The surface that the binder covers on this glutaredoxin from Pseudomonadota is a patchwork of helices and loops, where aromatic and sulfur-containing side chains lie among basic ones. The binder is a miniprotein of 81 residues in four helices. All structures and outcomes described here come from computation, and none has been measured.

Target: MDKVEVYTKPWCGFCSMVKRLLNSKNINFTEIDIGRNPELKQIMIERSNRHTFPQVFFNGKHIGDCMELYDLDRKGLFDKLFKE

Starting design: GPSSFRALLELFVAAQEEAQRAAERARSPEESERAMRRIFDRHARGLSPRQRELLYQALKHQVAGDEEGSDRYLRQLRAEQ

Structure prediction before any mutation:
Amino acid sequence: MDKVEVYTKPWCGFCSMVKRLLNSKNINFTEIDIGRNPELKQIMIERSNRHTFPQVFFNGKHIGDCMELYDLDRKGLFDKLFKE
Amino acid sequence: GPSSFRALLELFVAAQEEAQRAAERARSPEESERAMRRIFDRHARGLSPRQRELLYQALKHQVAGDEEGSDRYLRQLRAEQ
Repeated sequence: MDKVEVYTKPWCGFCSMVKRLLNSKNINFTEIDIGRNPELKQIMIERSNRHTFPQVFFNGKHIGDCMELYDLDRKGLFDKLFKE
Repeated sequence: GPSSFRALLELFVAAQEEAQRAAERARSPEESERAMRRIFDRHARGLSPRQRELLYQALKHQVAGDEEGSDRYLRQLRAEQ
């Protein structure tokens, strides 16, 4: 079963944008809201090598941030990320 | 000095809050960046080129959720005042 995970934080406009993109593609996802939890933030950094939000994972693989996913969508390549 | 940095910080907080709201409404990251630039330029009237550079970088990092990166630029801005 395919799994999409989105790391988010409070007061995050790019997080809202990515969720809207995933919803527009009818992709179910688990939102991992780090809140003010430094352990969850560190896990996201270790998994993505990024300090920004949001970060998106498909079946454990880091697939990008908001800008990167919107860019792939504009290029018609977004759906290929979710096809094995 | 410190009083000068306090004014810059108040400007940053106002710009940051407005930019976050614009990012929440934006239909794309590019639209968000354009809005952020417009918002910043409005708040940054009268700042030197160097002040604008550091403060805008802090704003970009803050809106992208990188608070530590934003703080590094703000600390550098303070040190140069």

At the outset, the binder's A23 and E24 rest on target G13, and its P29 sits against target M17, C66, M67 and Y70. Binder A64 touches target F14 and T52, and acidic side chains form salt bridges around the edge. Each trial alters the best design so far, called the reference, and is judged against it.

The first trial, R27Q/G65I, is predicted to leave the reference the better binder. Both are loop positions with little initial contact: R27 grazes target Y70, and G65 lies near target K9, H51 and F53. A branched isoleucine may restrict a turn that glycine makes easily, but the variant has no reliable placement on the target, and the two effects cannot be separated.

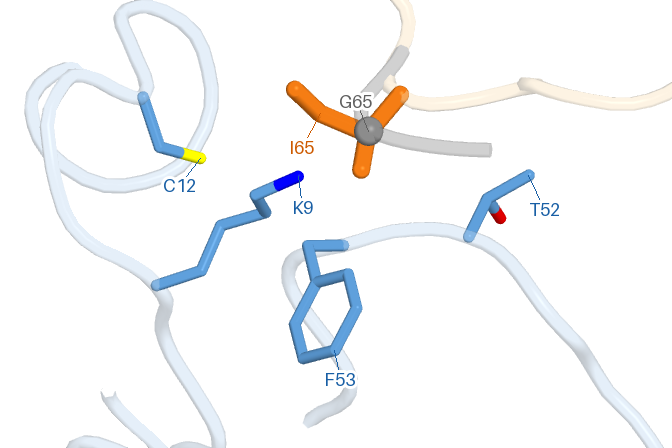
G65I beside target K9, C12, T52 and F53, with the old side chain gray, the new one orange and target residues blue. Dashes in these pictures mark polar contacts in a single prediction; some don't hold up in repeat predictions, and the text doesn't count them.

In the A23T/R27M variant, the modelled interaction is weakened. A23, in helix 1, packs against target G13, while R27 is peripheral. Glycine lets a partner come very close to its backbone, so threonine may be too bulky here, although no dependable complex emerges to show it.

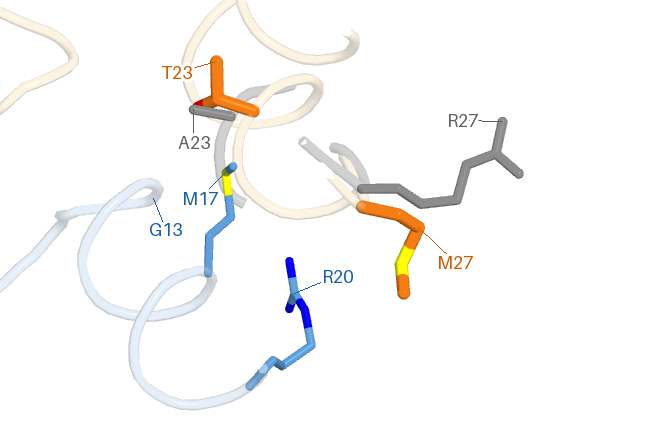
A23T/R27M with target G13, M17 and R20.

On the next prediction, P29F/E68R would make binding weaker. The variant's position is uncertain, leaving two candidate causes. Phenylalanine may overfill the hydrophobic patch that P29 meets from helix 2, and arginine in helix 4 replaces a salt bridge to target K41 with potential repulsion.

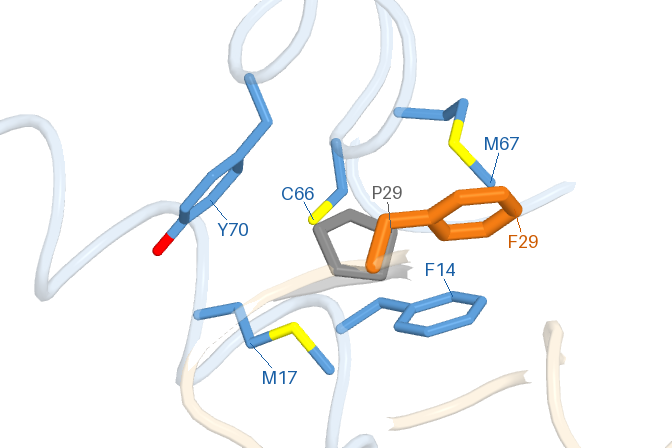
P29F, laid onto the reference pose, with target F14, M17, C66, M67 and Y70.

P29I/V63H looks like a large improvement in predicted binding and becomes the reference. I29 keeps contact with target M17 and Y70 and reaches F14, in place of C66 and M67. In helix 3, where valine only brushed F14, H63 packs on target G13 and F14 and forms backbone-to-backbone hydrogen bonds with both.

Helix 1 also engages: binder Q16 and E17 meet target W11, and binder Q20 hydrogen-bonds to the backbone of target C12. These gains apparently outweigh the loss of binder E24's bond to target R20, E30's salt bridge to target R74 and A64's contact with target T52. The pair seems to reseat the binder around F14, though neither substitution can claim the credit alone.

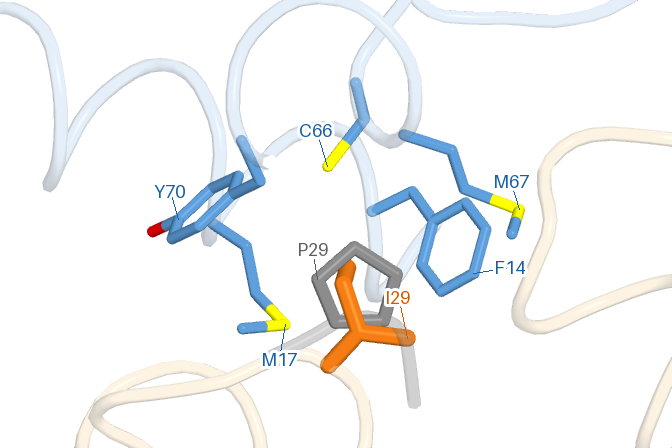
P29I with target F14, M17, C66, M67 and Y70.

With Q20K/Q62F, the reference is expected to remain the far better binder. Binder Q20 hydrogen-bonds to target S16 and the backbone of C12 and G13, and Q62, in helix 3, bonds to target K9. Glutamine both donates and accepts hydrogen bonds, whereas lysine only donates and phenylalanine has no polar group. That loss may be why no clear binding mode is found.

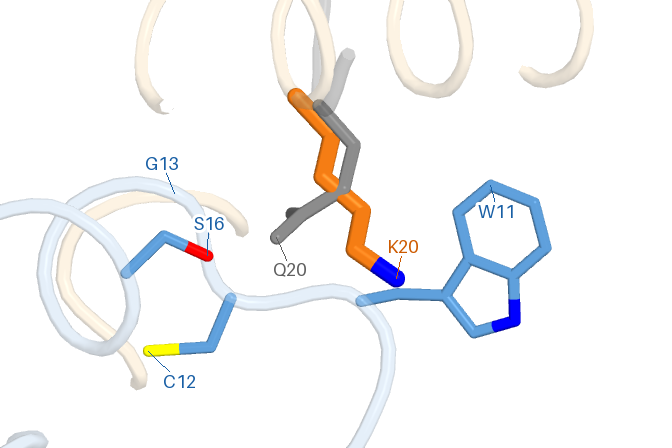
Q20K with target W11, C12, G13 and S16.

A26E weakens the computed interaction. This loop residue keeps its backbone hydrogen bond to target R20 but no longer packs on target M17, suggesting that a carboxylate is a poor replacement for the methyl group. Binder E24 regains its bond to R20, while binder Q20 trades its bonds to the backbone of target C12 and G13 for simple packing on C12.

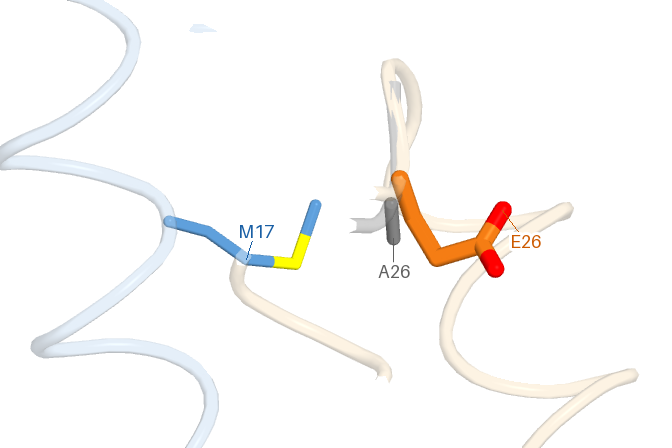
A26E next to target M17.

E17I/S28K would make binding much weaker, on this prediction. Binder E17 lies against target W11, and S28, in the loop after helix 1, skims target M17. Isoleucine might seem a natural partner for tryptophan, while lysine adds positive charge to a loop that faces target R20. Without a trustworthy pose, the cause stays open.

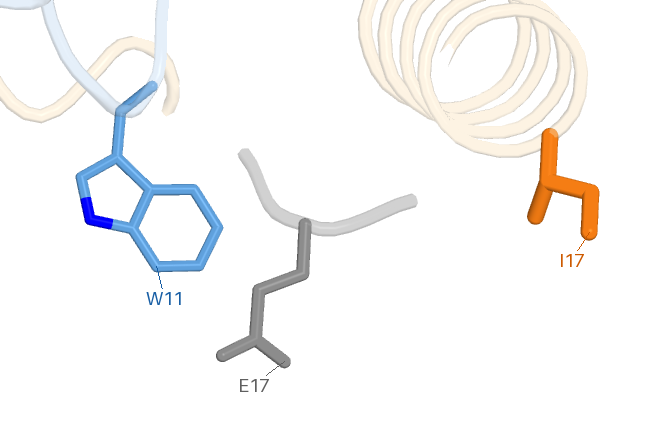
E17I, laid onto the reference pose, with target W11.

Q16M/R27E looks like an improvement in the model and is carried forward. Binder M16 packs on target W11 as glutamine did, now with a flexible, nonpolar side chain suited to an indole ring. R27 stood close to the like charge of target R20, and E27 removes that repulsion while making only light contact. Binder Q20 shifts from the backbone of target C12 and G13 to bond with and pack on W11, which binder E17 largely releases. Either substitution, or both, could account for the gain.

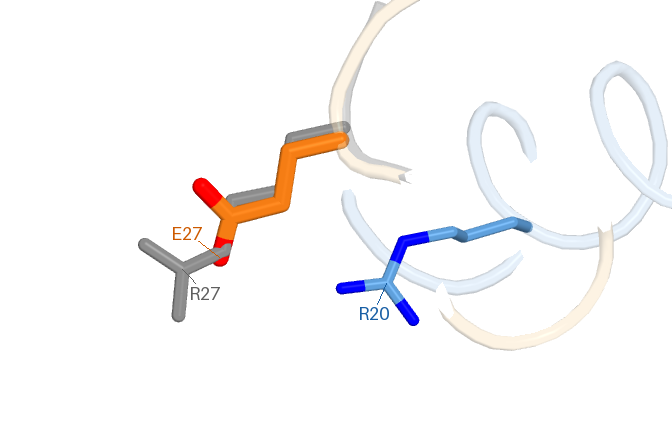
R27E beside target R20.

D66N is predicted to match the reference, which is retained. Both side chains pack on target T52 from the loop before helix 4, so the charge appears dispensable. The salt bridge to target K41 passes from binder E68 to E67, and I29 exchanges target M17 for C66, with no evident net effect.

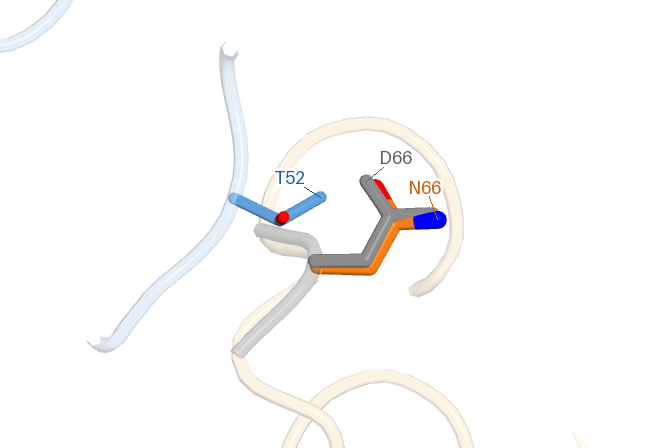
D66N next to target T52.

In the R25K/H63V variant, the predicted interaction is greatly weakened and the pose becomes uncertain. R25K is a conservative change at the end of helix 1, which only brushes target R20. H63V removes the residue seated on target G13 and F14 and is the likelier cause. Since the hydrogen bonds there use the backbone, histidine's role may be to hold that backbone in place.

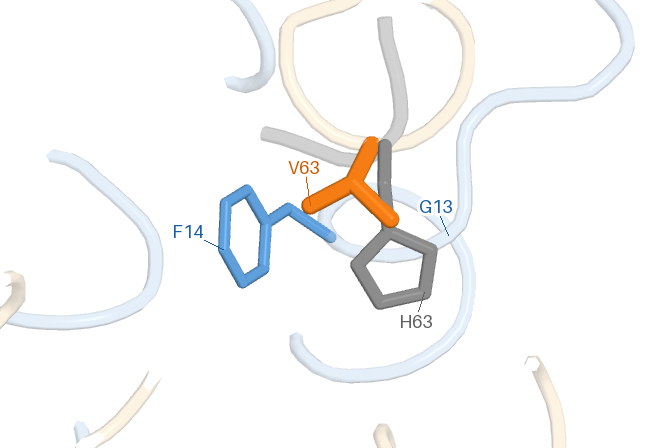
H63V with target G13 and F14.

A23N would make modelled binding much weaker. Asparagine keeps alanine's packing on target G13 and M17 and even adds a hydrogen bond to the G13 backbone, but binder Q20 loses its bond to target W11. A larger residue at this close approach probably displaces helix 1, so an added hydrogen bond need not be a net gain.

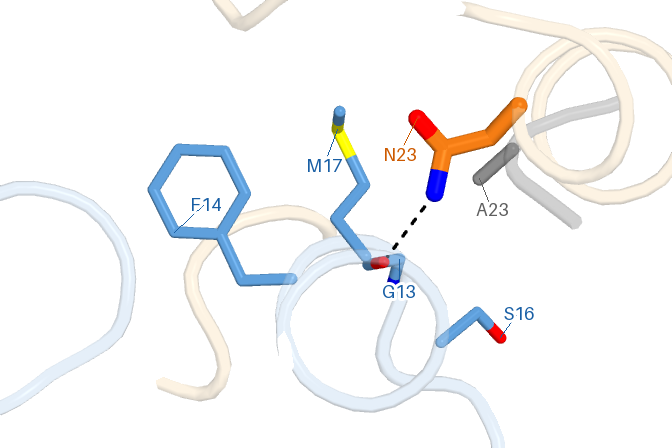
A23N with target G13, F14, S16 and M17.

I29Q/E67R looks like a long step backward in the computation, with no credible pose. Glutamine puts a polar amide where isoleucine packed on target F14, M17 and Y70. In helix 4, arginine puts a positive charge where glutamate lay against target K9. Both are plausible mismatches, and their shares are unknown.

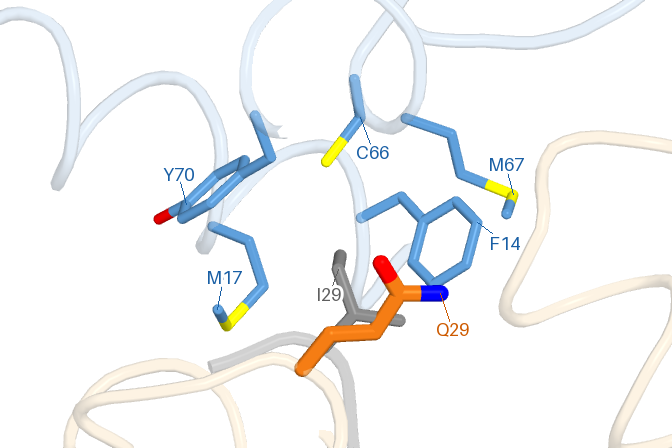
I29Q, laid onto the reference pose, with target F14, M17, C66, M67 and Y70.

With A23M, the reference is predicted to stay well ahead. Methionine extends the packing to target F14, and binder H63 gains a bond to the backbone of target G13. However, binder Q20 loses its bond to target W11, I29 leaves target M17, and Q62 loses target K9. Polar and nonpolar replacements have now both fared badly at position 23, which points to size as the constraint.

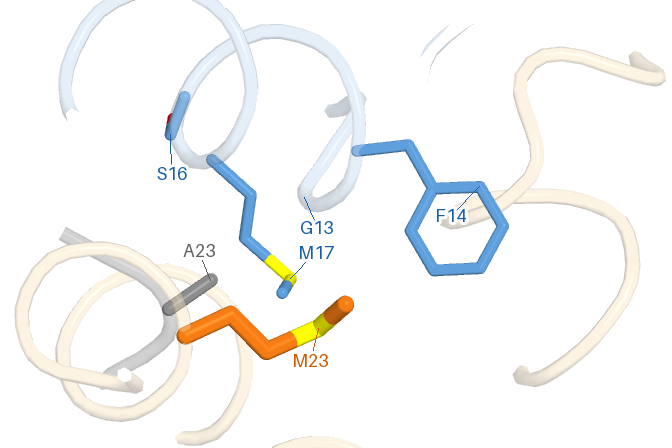
A23M with target G13, F14, S16 and M17.

M16I/G65E sharply weakens the computed interaction, and the binder cannot be placed with confidence. Isoleucine is less adaptable than methionine against target W11. G65, meanwhile, forms a backbone-to-backbone hydrogen bond with target F53 in the reference, and a glutamate side chain may obstruct so close an approach.

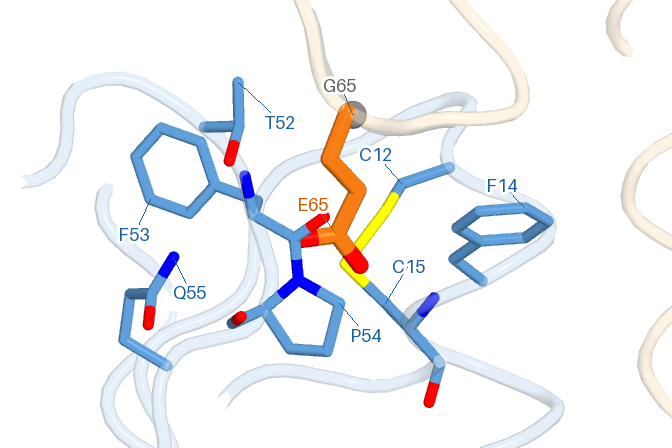
M16I/G65E at position 65, laid onto the reference pose, with target C12, F14, C15, T52, F53, P54 and Q55.

On this prediction, E17Q/A26F would make binding far weaker. Binder residue 17 makes only glancing contact with target W11 in either form. F26 retains the backbone bond to target R20 but loses the packing on target M17, just as glutamate did. The shared loss suggests a site suited to a small residue, though E17Q may contribute.

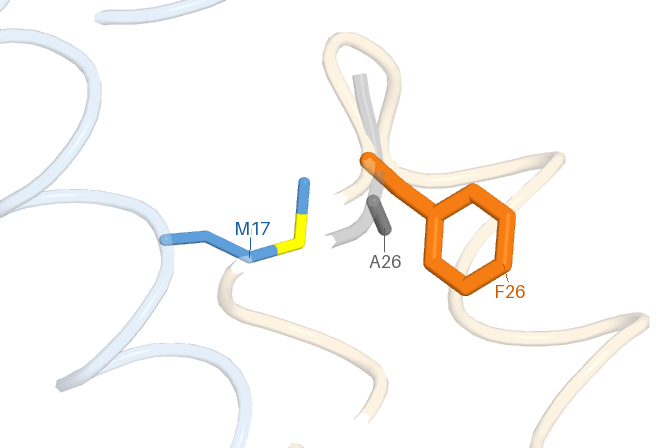
A26F next to target M17.

A64R looks like an improvement in predicted binding and becomes the reference. Arginine, at the end of helix 3, packs on target F14 as alanine did, and its long chain and flat guanidinium group could cover an aromatic ring more fully. Binder I29 gains target C66, while binder Q20 loses its bond to target S16. The gain belongs to this single substitution, though the contacts only partly explain it.

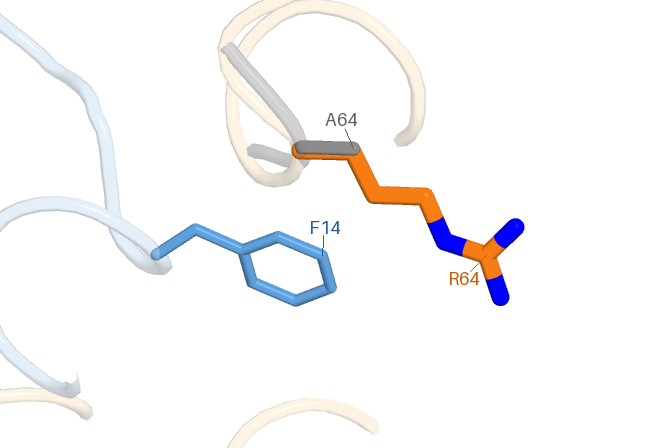
A64R beside target F14.

Against R25D/R64V, the reference is expected to be much the better binder. Valine still touches target F14, and aspartate, like the arginine it replaces, hardly meets target R20. Binder I29 loses target C66 and E68 loses a hydrogen bond to target H51, while Q20 gains contacts with target C12 and E24 with target R20. The result fits a preference for arginine at 64, but an acid at the end of helix 1 could also destabilize that helix.

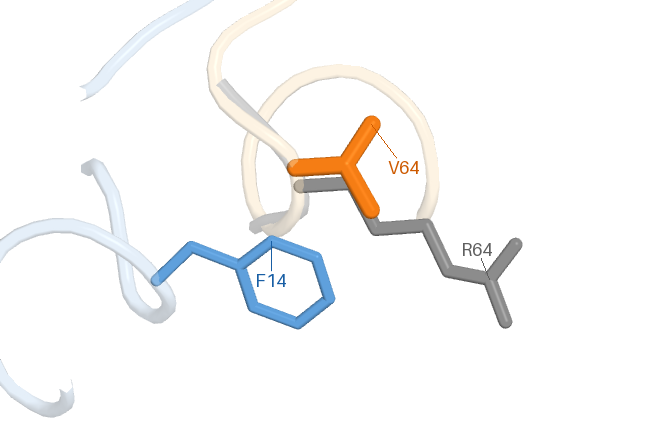
R64V beside target F14.

In the R6E/D41E variant, the modelled interaction is preserved, and the reference stands. These binder positions, in helices 1 and 2, have no persistent contact with the target before or after, which probably explains why even a charge reversal is tolerated.

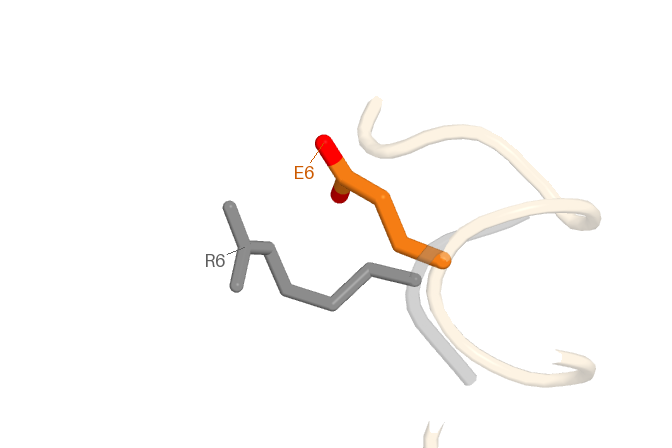
R6E, with no target residue close enough to be drawn.

G65Q would make binding far weaker, according to the model, and leaves no well-defined pose. Here the glycine that bonds to the backbone of target F53 is changed alone. Together with the isoleucine and glutamate variants, this suggests that the loop needs either glycine's backbone freedom or the room left by its missing side chain.

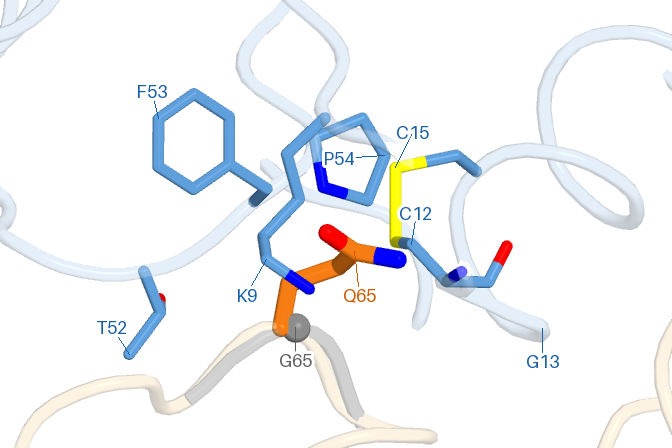
G65Q, laid onto the reference pose, with target K9, C12, G13, C15, T52, F53 and P54.

The best design overall carries Q16M/R27E/P29I/V63H/A64R. It is predicted to bind far better than the starting design, and its interface is modelled with confidence.

Final design: GPSSFRALLELFVAAMEEAQRAAERAESIEESERAMRRIFDRHARGLSPRQRELLYQALKHQHRGDEEGSDRYLRQLRAEQ

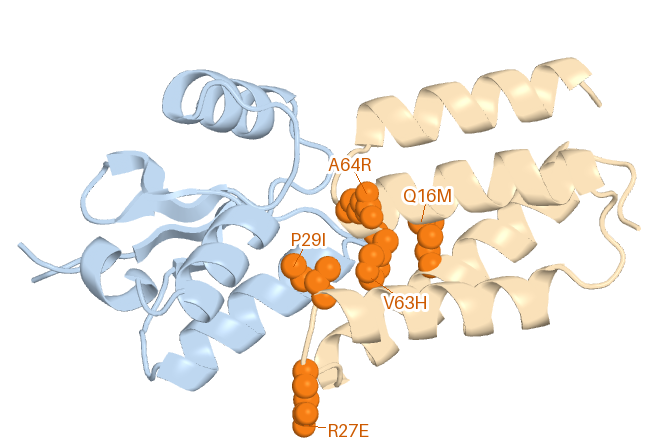
The whole final complex, with the target pale blue, the binder pale orange and the side chains that differ from the start as orange spheres.

The predictions favor a binder that surrounds target F14 and brings its backbone close to the target's. An aliphatic residue such as isoleucine at binder position 29 covers target F14, C66, M67 and Y70, while histidine at 63 sits on G13 and F14 and arginine at 64 adds packing on F14. Methionine at 16 and glutamine at 20 attend to target W11. At the rim, binder Q62, E67 and E68 complement target K9, K41 and H51, and glutamate at 27 avoids repelling R20. Apart from arginine at 64, these preferences rest on paired substitutions and are correspondingly less certain.

The clearest predicted limits concern space: glycine at binder position 65 against target F53, alanine at 23 over G13, and alanine at 26 near M17 and R20. Larger side chains are disfavored at these positions, even when they add contacts, and positive charges facing the target's basic residues are probably best avoided. Binder positions 6, 41 and 66 tolerate the changes tried.